User: The target is a phage tail assembly chaperone from Paracoccaceae.

Target sequence: MLKIIKNPTFKTSVRVFVPVDNGQTEQTFTVEFRALTRSEAASFDAVSAEGADEFLRRIVVGWEGAVDSDGDAFEYSAANLDTLIDIPFVRQALTTAYFSATSGVKAAKRGN

Starting minibinder sequence: GLMEELITIVLKLLKIFVKADEGGSPLSESDWKSIQELLNEMAEIVGKMSDEEYKEIMKQLKKIIEDDPGMSYFLFAVELLVYTMRQHQ

Co-folded model of the target and the binder:
């Protein structure tokens, strides 16, 4: 039986490759994403700052396992999301994880 | 030229994503390494282009793959990644 949910949410582990001296170190946290339909994704302008940021704001709806430099919980909020998406290697990690998890063919078949 | 190089890199990235999607498997460690290397190479090439050159190449790519929904979806992902690299390089 197919239950139709236009924009389901799902959680996935996000691998972040953080720059360090002479390389990268992997850190992870759990992100909750909202899946967009193919037509909704296509409505964003991927080649402008506003479109790229708005896409990430639309798909990221929560996370766990992020800490600030003091080791305190870096909780999900709109302001904290803006902080994360301003960090290039975090943006790259979120984008890659979303598209890996949503698979183009499966997402296209689910979309409107 | 730069056009040919960019097209080649984008098609390699699309192939990695499409292969994982078709196989129903997570990206392997080797796939992740390949993606990182291709993104670094792409950032260098895109940094040598004018905005006009980049837009023309992406227009041609969209035409080539427009009948393949899987590739079109992942091309959007690649565009998002490339734009971020251009703004933060």
């Amino acid at each position: 039986m197919l239950k139709i949910i236009k924009n389901p949410t799902f959680k996935t582990s996000v691998r972040v490759f953080v720059p360090v001296d002479n390389g990268q170190t992997e850190q992870t946290f759990t992100v909750e994403f909202r899946a967009l339909t193919r037509s909704e994704a296509a409505s964003f302008d991927a080649v402008s700052a506003e479109g790229a940021d708005e896409f990430l704001r639309r798909i990221v709806v929560g996370w766990e396992g992020a800490v600030d430099s003091d080791g305190d919980a870096f909780e999900y909020s709109a302001a904290n999301l803006d902080t994360l998406i301003d960090i290039p290697f975090v943006r790259q990690a979120l984008t890659t994880a979303y598209f890996s998890a949503t698979s183009g063919v499966k997402a296209a078949k689910r979309g409107n | 030229g730069l056009m040919e190089e960019l097209i080649t890199i984008v098609l390699k990235l699309l192939k990695i994503f499409v292969k994982a999607d078709e196989g129903g498997s997570p990206l392997s460690e080797s796939d992740w390494k390949s993606i990182q290397e291709l993104l670094n190479e792409m950032a260098e090439i895109v940094g040598k282009m004018s905005d006009e050159e980049y837009k023309e190449i992406m227009k041609q790519l969209k035409k080539i793959i427009e009948d393949d929904p899987g590739m079109s979806y992942f091309l959007f992902a690649v565009e998002l990644l490339v734009y971020t690299m251009r703004q933060h390089q």

Reply: Every structure and binding outcome discussed here is computed rather than measured.

User: Before I put Y73F, F74K and A77K on the order sheet, do these binder substitutions hurt binding?

Reply: Yes, predicted binding suffers. In the starting binder, helix 4 residues Y73 and A77 rest on target F99, Y73 hydrogen-bonds to target T102, and F74 meets target S103. The variant has no reliable placement, plausibly because two lysines bring charge to a largely nonpolar contact. The starting design remains the parent, the one to build on.

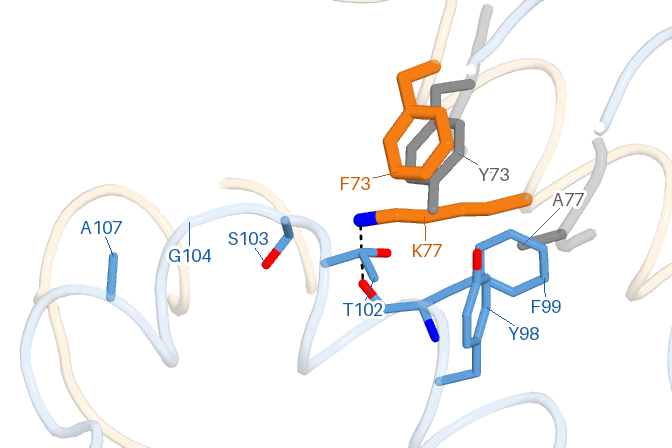
Y73F and A77K near target F99, T102 and S103, with old side chains gray, new ones orange and target residues blue. These views use one predicted model apiece and draw its polar contacts as dashes; the discussion ignores those that don't recur across predictions.

User: Up, down, or flat: binding after D21Q, A77G and Y83E?

Reply: Down, by prediction, so the parent stays. Binder D21 touches target S103, while binder Y83 lies along the target's V47–A49 loop and hydrogen-bonds to its backbone. The new arrangement is uncertain. Glutamate gives up the ring, and glycine removes the methyl group facing target F99 and may loosen the helix.

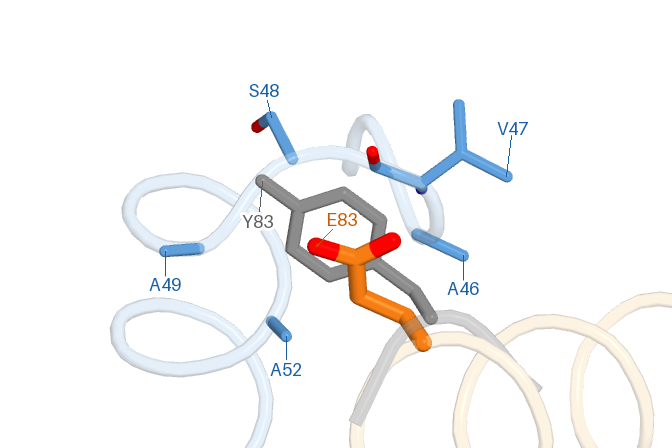
Y83E beside target V47, S48, A49 and A52.

User: Any binding penalty from L39I, Y54N and F76W?

Reply: Yes, a predicted penalty, and none is kept. Binder L39 and Y54 only graze the target, but F76 nestles among target A41, F44, A46, F55 and F99. Tryptophan may be too bulky for that pocket, though there is no dependable model of its contacts.

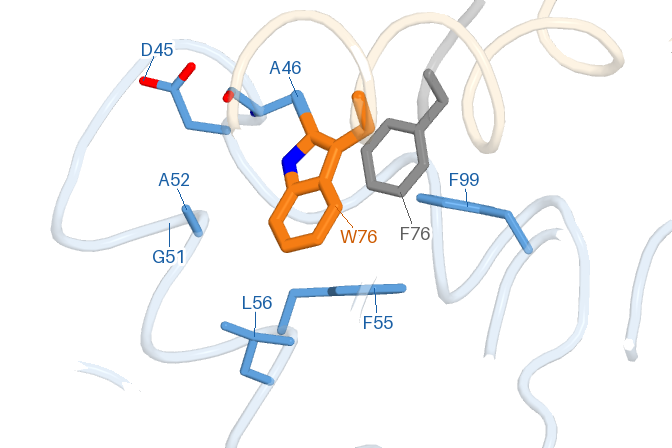
F76W among target A46, A52, F55 and F99.

User: Is binding gained or reduced with W32F, F76I and Y83N?

Reply: Gained, in the prediction, and this becomes the parent. Binder position 32 trades target T96 for target F17. The smaller I76 still reaches target A41, F55 and F99. N83 replaces the tyrosine's broad contact with hydrogen bonds to the backbone of target A46 and V47, a job that suits an amide. Binder E79 also settles against those two residues, and T84 against target P88. No single substitution can take the credit.

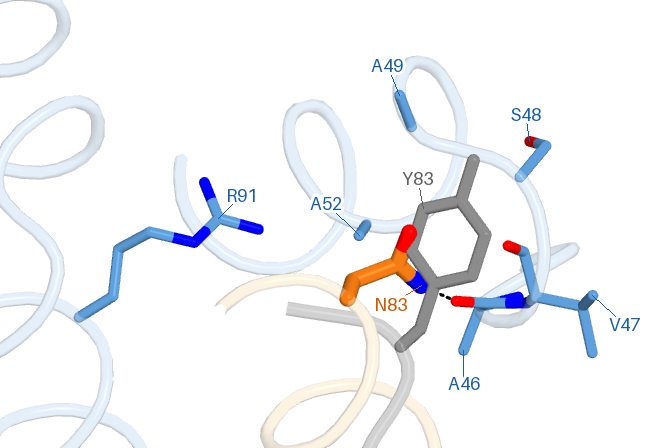
Y83N alongside target A46, V47, S48 and A52.

User: What's the effect of L27M, A77V and Q87N on binding?

Reply: Negative, as modelled, so the parent stands. Binder L27 leans on target S100, and Q87 skims target A49 and R91. The variant cannot be placed with confidence. Valine is branched and less suited to helices than alanine, so it may fit poorly against target F99.

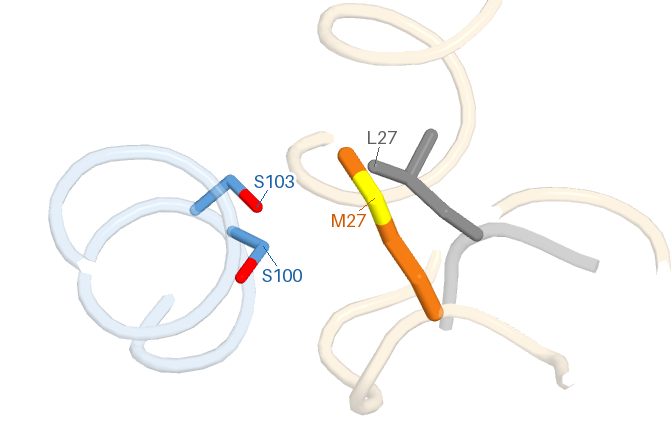
L27M near target S100 and S103.

User: Is binding enhanced by the A20M, Y73R, F74M and I76L variant?

Reply: No, it is predicted to diminish, and the parent is retained. Binder A20 has no consistent partner, but Y73, F74 and I76 all surround target F99. No clear bound arrangement emerges. Changing all three may disrupt that cluster, and arginine at 73 could repel nearby target R38.

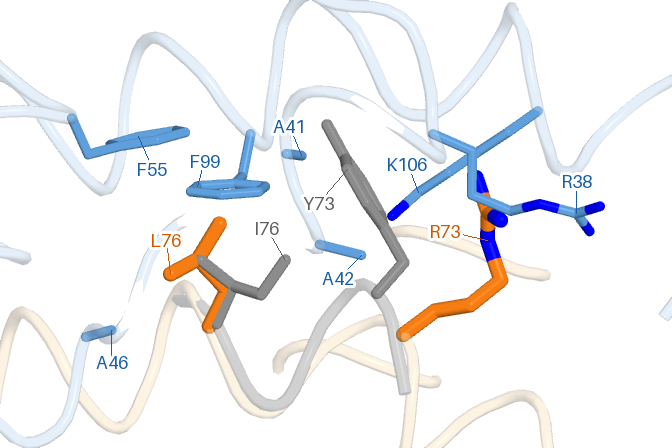
I76L and Y73R near target R38, A41, F55 and F99.

User: Before I order F17W, L39Q and Q87R, do they hurt binding?

Reply: No, they help predicted binding greatly, making this the new parent. All three positions previously have little or no target contact. Now W17, on binder helix 1, lies against target F99 and hydrogen-bonds to target S100, something phenylalanine's side chain cannot do. Q39, on helix 2, hydrogen-bonds to target Q92 and T96. R87 forms a salt bridge with target D53, despite the like charge of target R91 nearby. The gain plausibly comes from matching polar partners that were going unused.

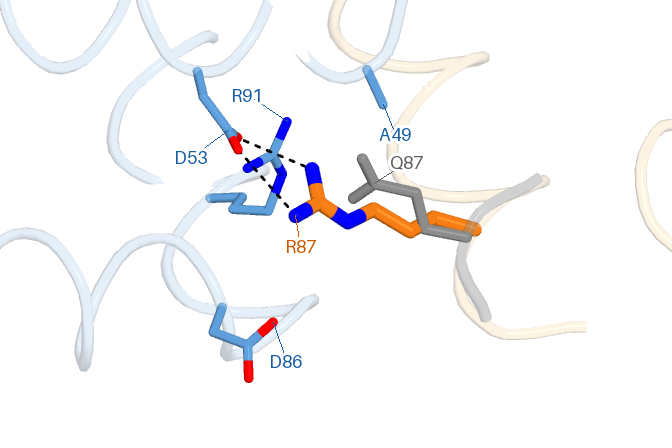
Q87R near target D53 and R91.

User: Up, down, or flat after L27P, Y73F and H88F?

Reply: About flat, as computed, so the parent stays. Binder P27 keeps leucine's contact with target S100. F73 still touches target R38 and F99 but loses the hydrogen bond to T102, while F88 extends from target P88 to D86 and R91. These changes may offset one another, or each may matter little.

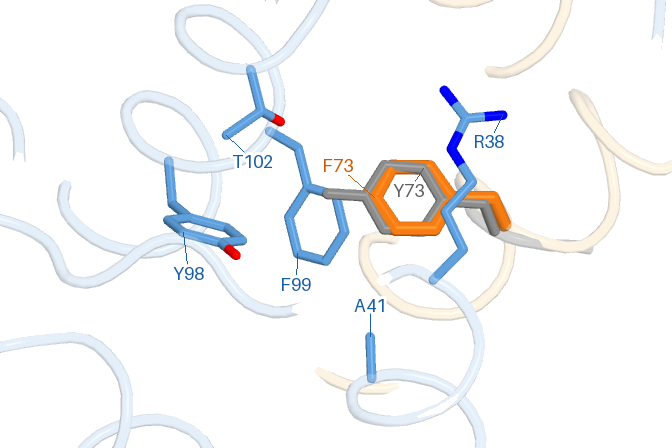
Y73F beside target R38, F99 and T102.

User: Is there a binding penalty from S25T, I35Y and Y73D?

Reply: Yes, a large predicted one, and the design is dropped. Binder positions 25 and 35 start with only glancing contacts; now T25 meets target T28 and Y35 meets target F17. D73, however, hardly reaches target R38, F99 or T102. The binder shifts, W17 leaves target F99 and S100, and D21 loses a salt bridge to target R38. Losing the ring at 73 may remove an anchor, or the new tyrosine may favor another position.

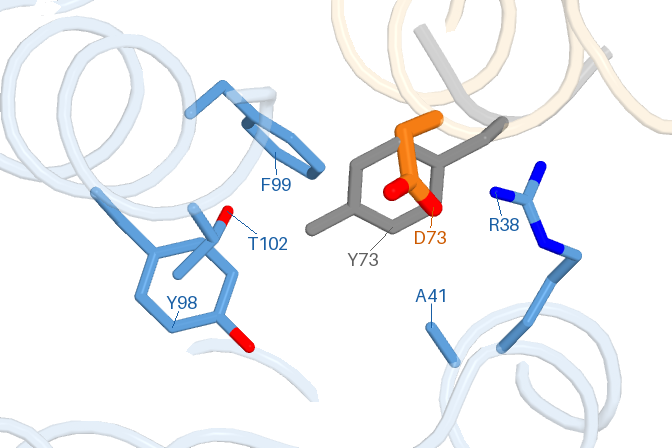
Y73D near target R38, F99 and T102.

User: Do D21E, Q60E, E79L and N83E gain binding or reduce it?

Reply: They reduce it, in the model, and are not kept. Binder E21 preserves the salt bridge to target R38, L79 stays on target A46 and V47, and position 60 remains without a steady partner. E83 gains a salt bridge to target R91. Lost are the hydrogen bonds from D21 to the target backbone at G104 and from N83 to V47 and S48, which suggests the shorter side chains fit these loops better.

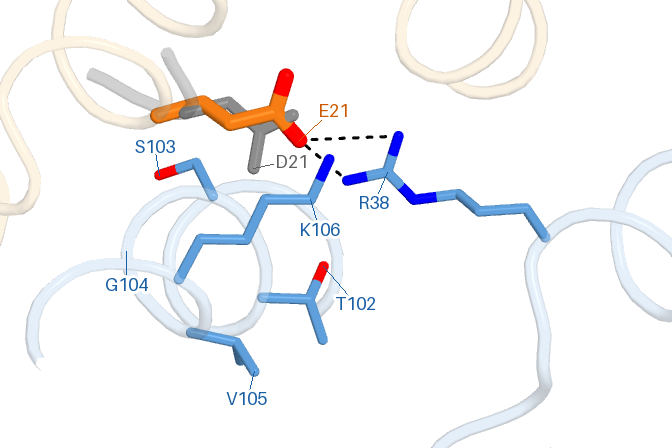
D21E beside target R38, S103 and G104.

User: What is the effect of D21H, S25G, L80M and R87D?

Reply: Negative, by prediction, leaving the parent in place. Binder M80 keeps leucine's pocket contacts and adds target L56, while G25 gives up only a faint contact. But H21 loses the salt bridge to target R38, D87 loses the one to target D53, and W17 slips off target F99. Those losses probably outweigh any extra pocket filling.

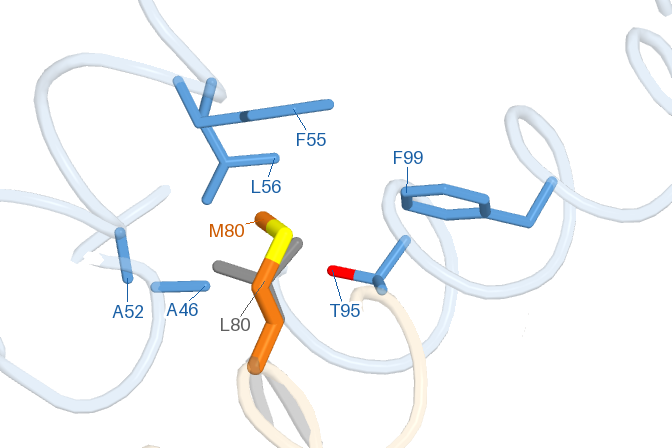
L80M among target A52, F55, L56, T95 and F99.

User: Does the design with F32L, N40S, F74L and A77P enhance binding?

Reply: No, expected binding is sharply diminished, so the parent holds. Binder F32 touches target S100, N40 brushes target Q24, and F74 and A77 sit on target F99. The variant finds no convincing placement. Proline is a likely culprit, since it lacks the backbone hydrogen a helix needs and could distort helix 4.

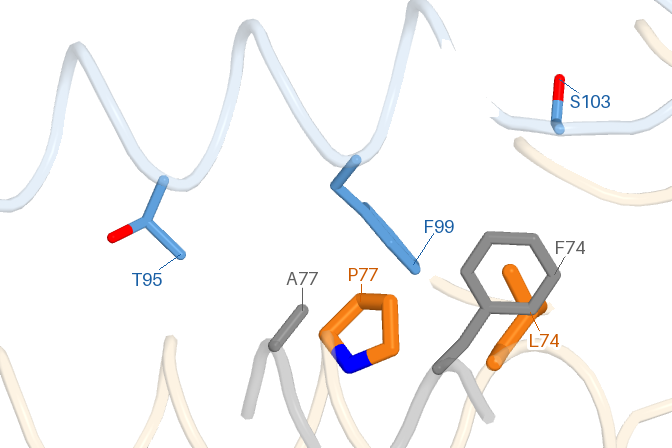
F74L and A77P near target T95, F99 and S103.

User: If I order S25E, L27P, S28N and Q36M, will binding suffer?

Reply: No, it is predicted to improve, and this becomes the parent. Binder M36 keeps glutamine's contact with target F17 and adds Q92, while binder F32 also comes against target F17. Methionine's flexible, nonpolar chain suits an aromatic neighbor. In the binder loop, E25 remains marginal, P27 stays on target S100, and N28 has no lasting contact, so the contacts do not reveal what those three contribute.

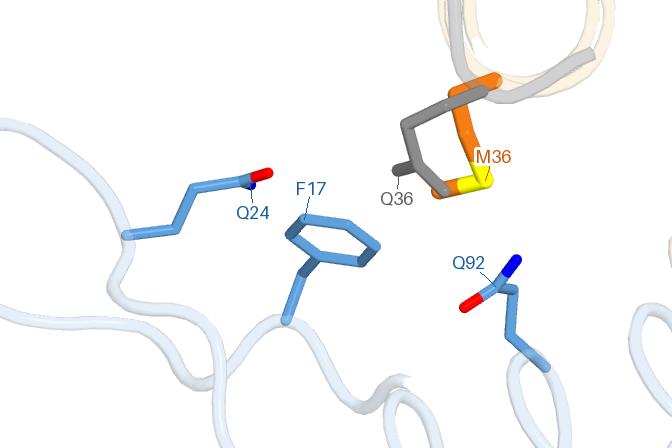
Q36M beside target F17, Q24 and Q92.

User: Is binding up, down, or flat with D21A, Y73F and F74H?

Reply: Far down, as predicted, and none carries forward. Binder A21 loses both the salt bridge to target R38 and the hydrogen bond to the G104 backbone. F73 drops its bond to target T102. H74 stays on target F99 and bonds to its backbone but leaves S103, and binder W17 loses F99. Since Y73F also appears in a neutral design, suspicion falls more on the other two.

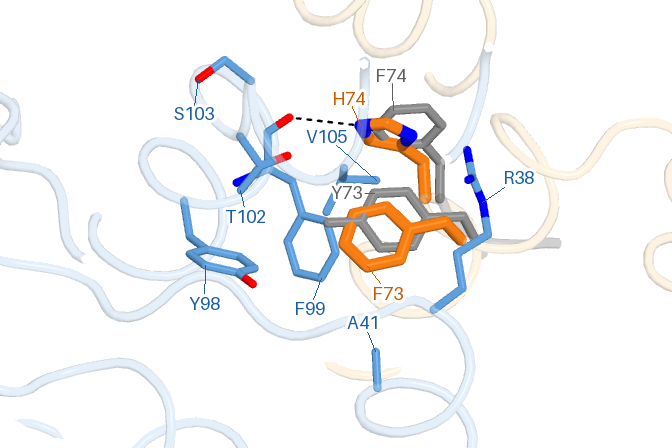
Y73F and F74H near target R38, F99, T102 and S103.

User: Any penalty from F32L, F74R and N83R?

Reply: Yes, a heavy one in the prediction, so the parent remains. Binder F32 lies against target R15 and F17, F74 against target F99 and S103, and N83 hydrogen-bonds to target V47, S48 and R91. The new contacts are unresolved. Arginine may be unwelcome beside the target's F99 ring and its positively charged R91.

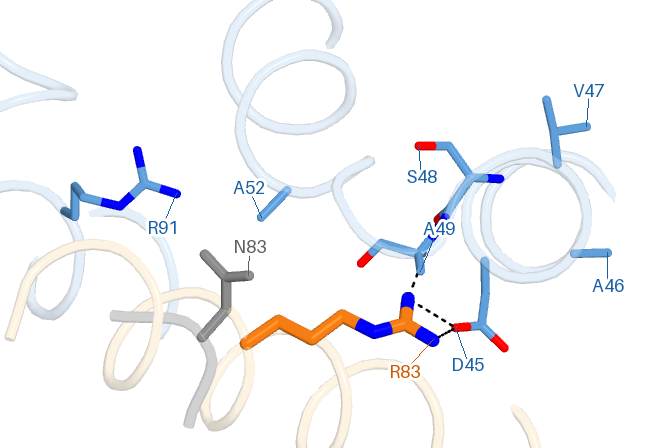
N83R beside target V47, S48 and R91.

User: Is binding gained or reduced with P26Q, Y73W, A77F and L80V?

Reply: Greatly reduced, as modelled, and the parent is unchanged. Binder P26 is peripheral, but Y73, A77 and L80 all touch target F99, with L80 also reaching A46, A52, F55 and T95. No trustworthy complex results. Larger side chains at 73 and 77 may crowd target F99, while valine may underfill the pocket.

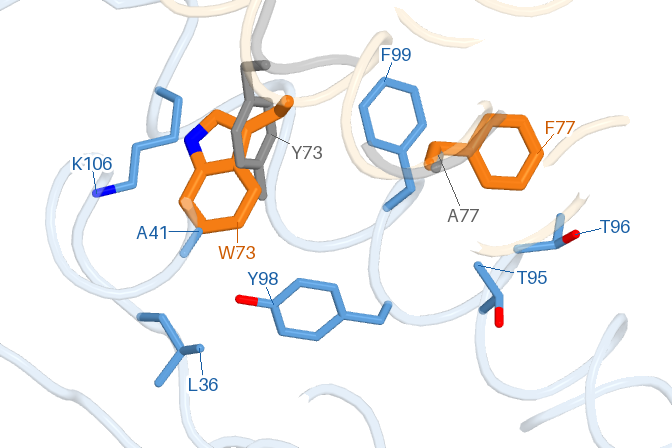
Y73W and A77F near target T95, Y98 and F99.

User: Which design is best overall?

Reply: The one carrying F17W, S25E, L27P, S28N, W32F, Q36M, L39Q, F76I, Y83N and Q87R. Its interface is confidently modelled, and its predicted binding is far better than the starting design's.

Final sequence: GLMEELITIVLKLLKIWVKADEGGEPPNESDFKSIMELQNEMAEIVGKMSDEEYKEIMKQLKKIIEDDPGMSYFLIAVELLVNTMRRHQ

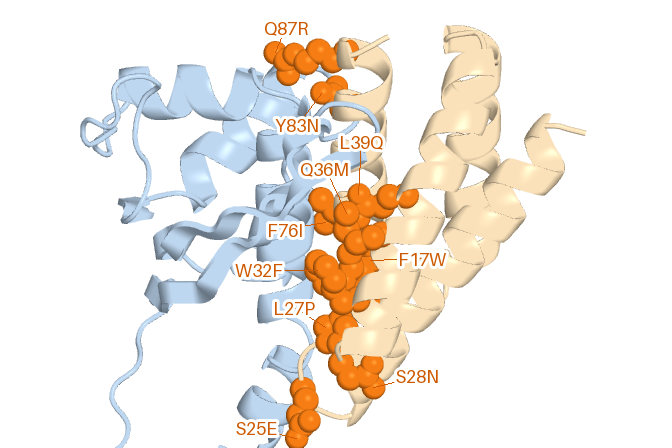
The final complex, with the target pale blue, the binder pale orange and side chains that differ from the start as orange spheres.

User: What does this target want from a binder?

Reply: The predictions favor a nonpolar cluster around target F99 and F55: aromatic rings at binder positions 17, 73 and 74, isoleucine at 76, a small alanine at 77 and leucine at 80. Binder F32 and M36 cover a second patch at target F17.

Around that core, they favor matched polar groups: binder D21 with target R38, R87 with target D53, Q39 with target Q92 and T96, and N83 with the target backbone at V47 and S48.

They disfavor designs that replace binder A77, put charge at 73 or 74, or give up those salt bridges and backbone hydrogen bonds. Because every design changes several residues together, each preference at a single position remains an inference.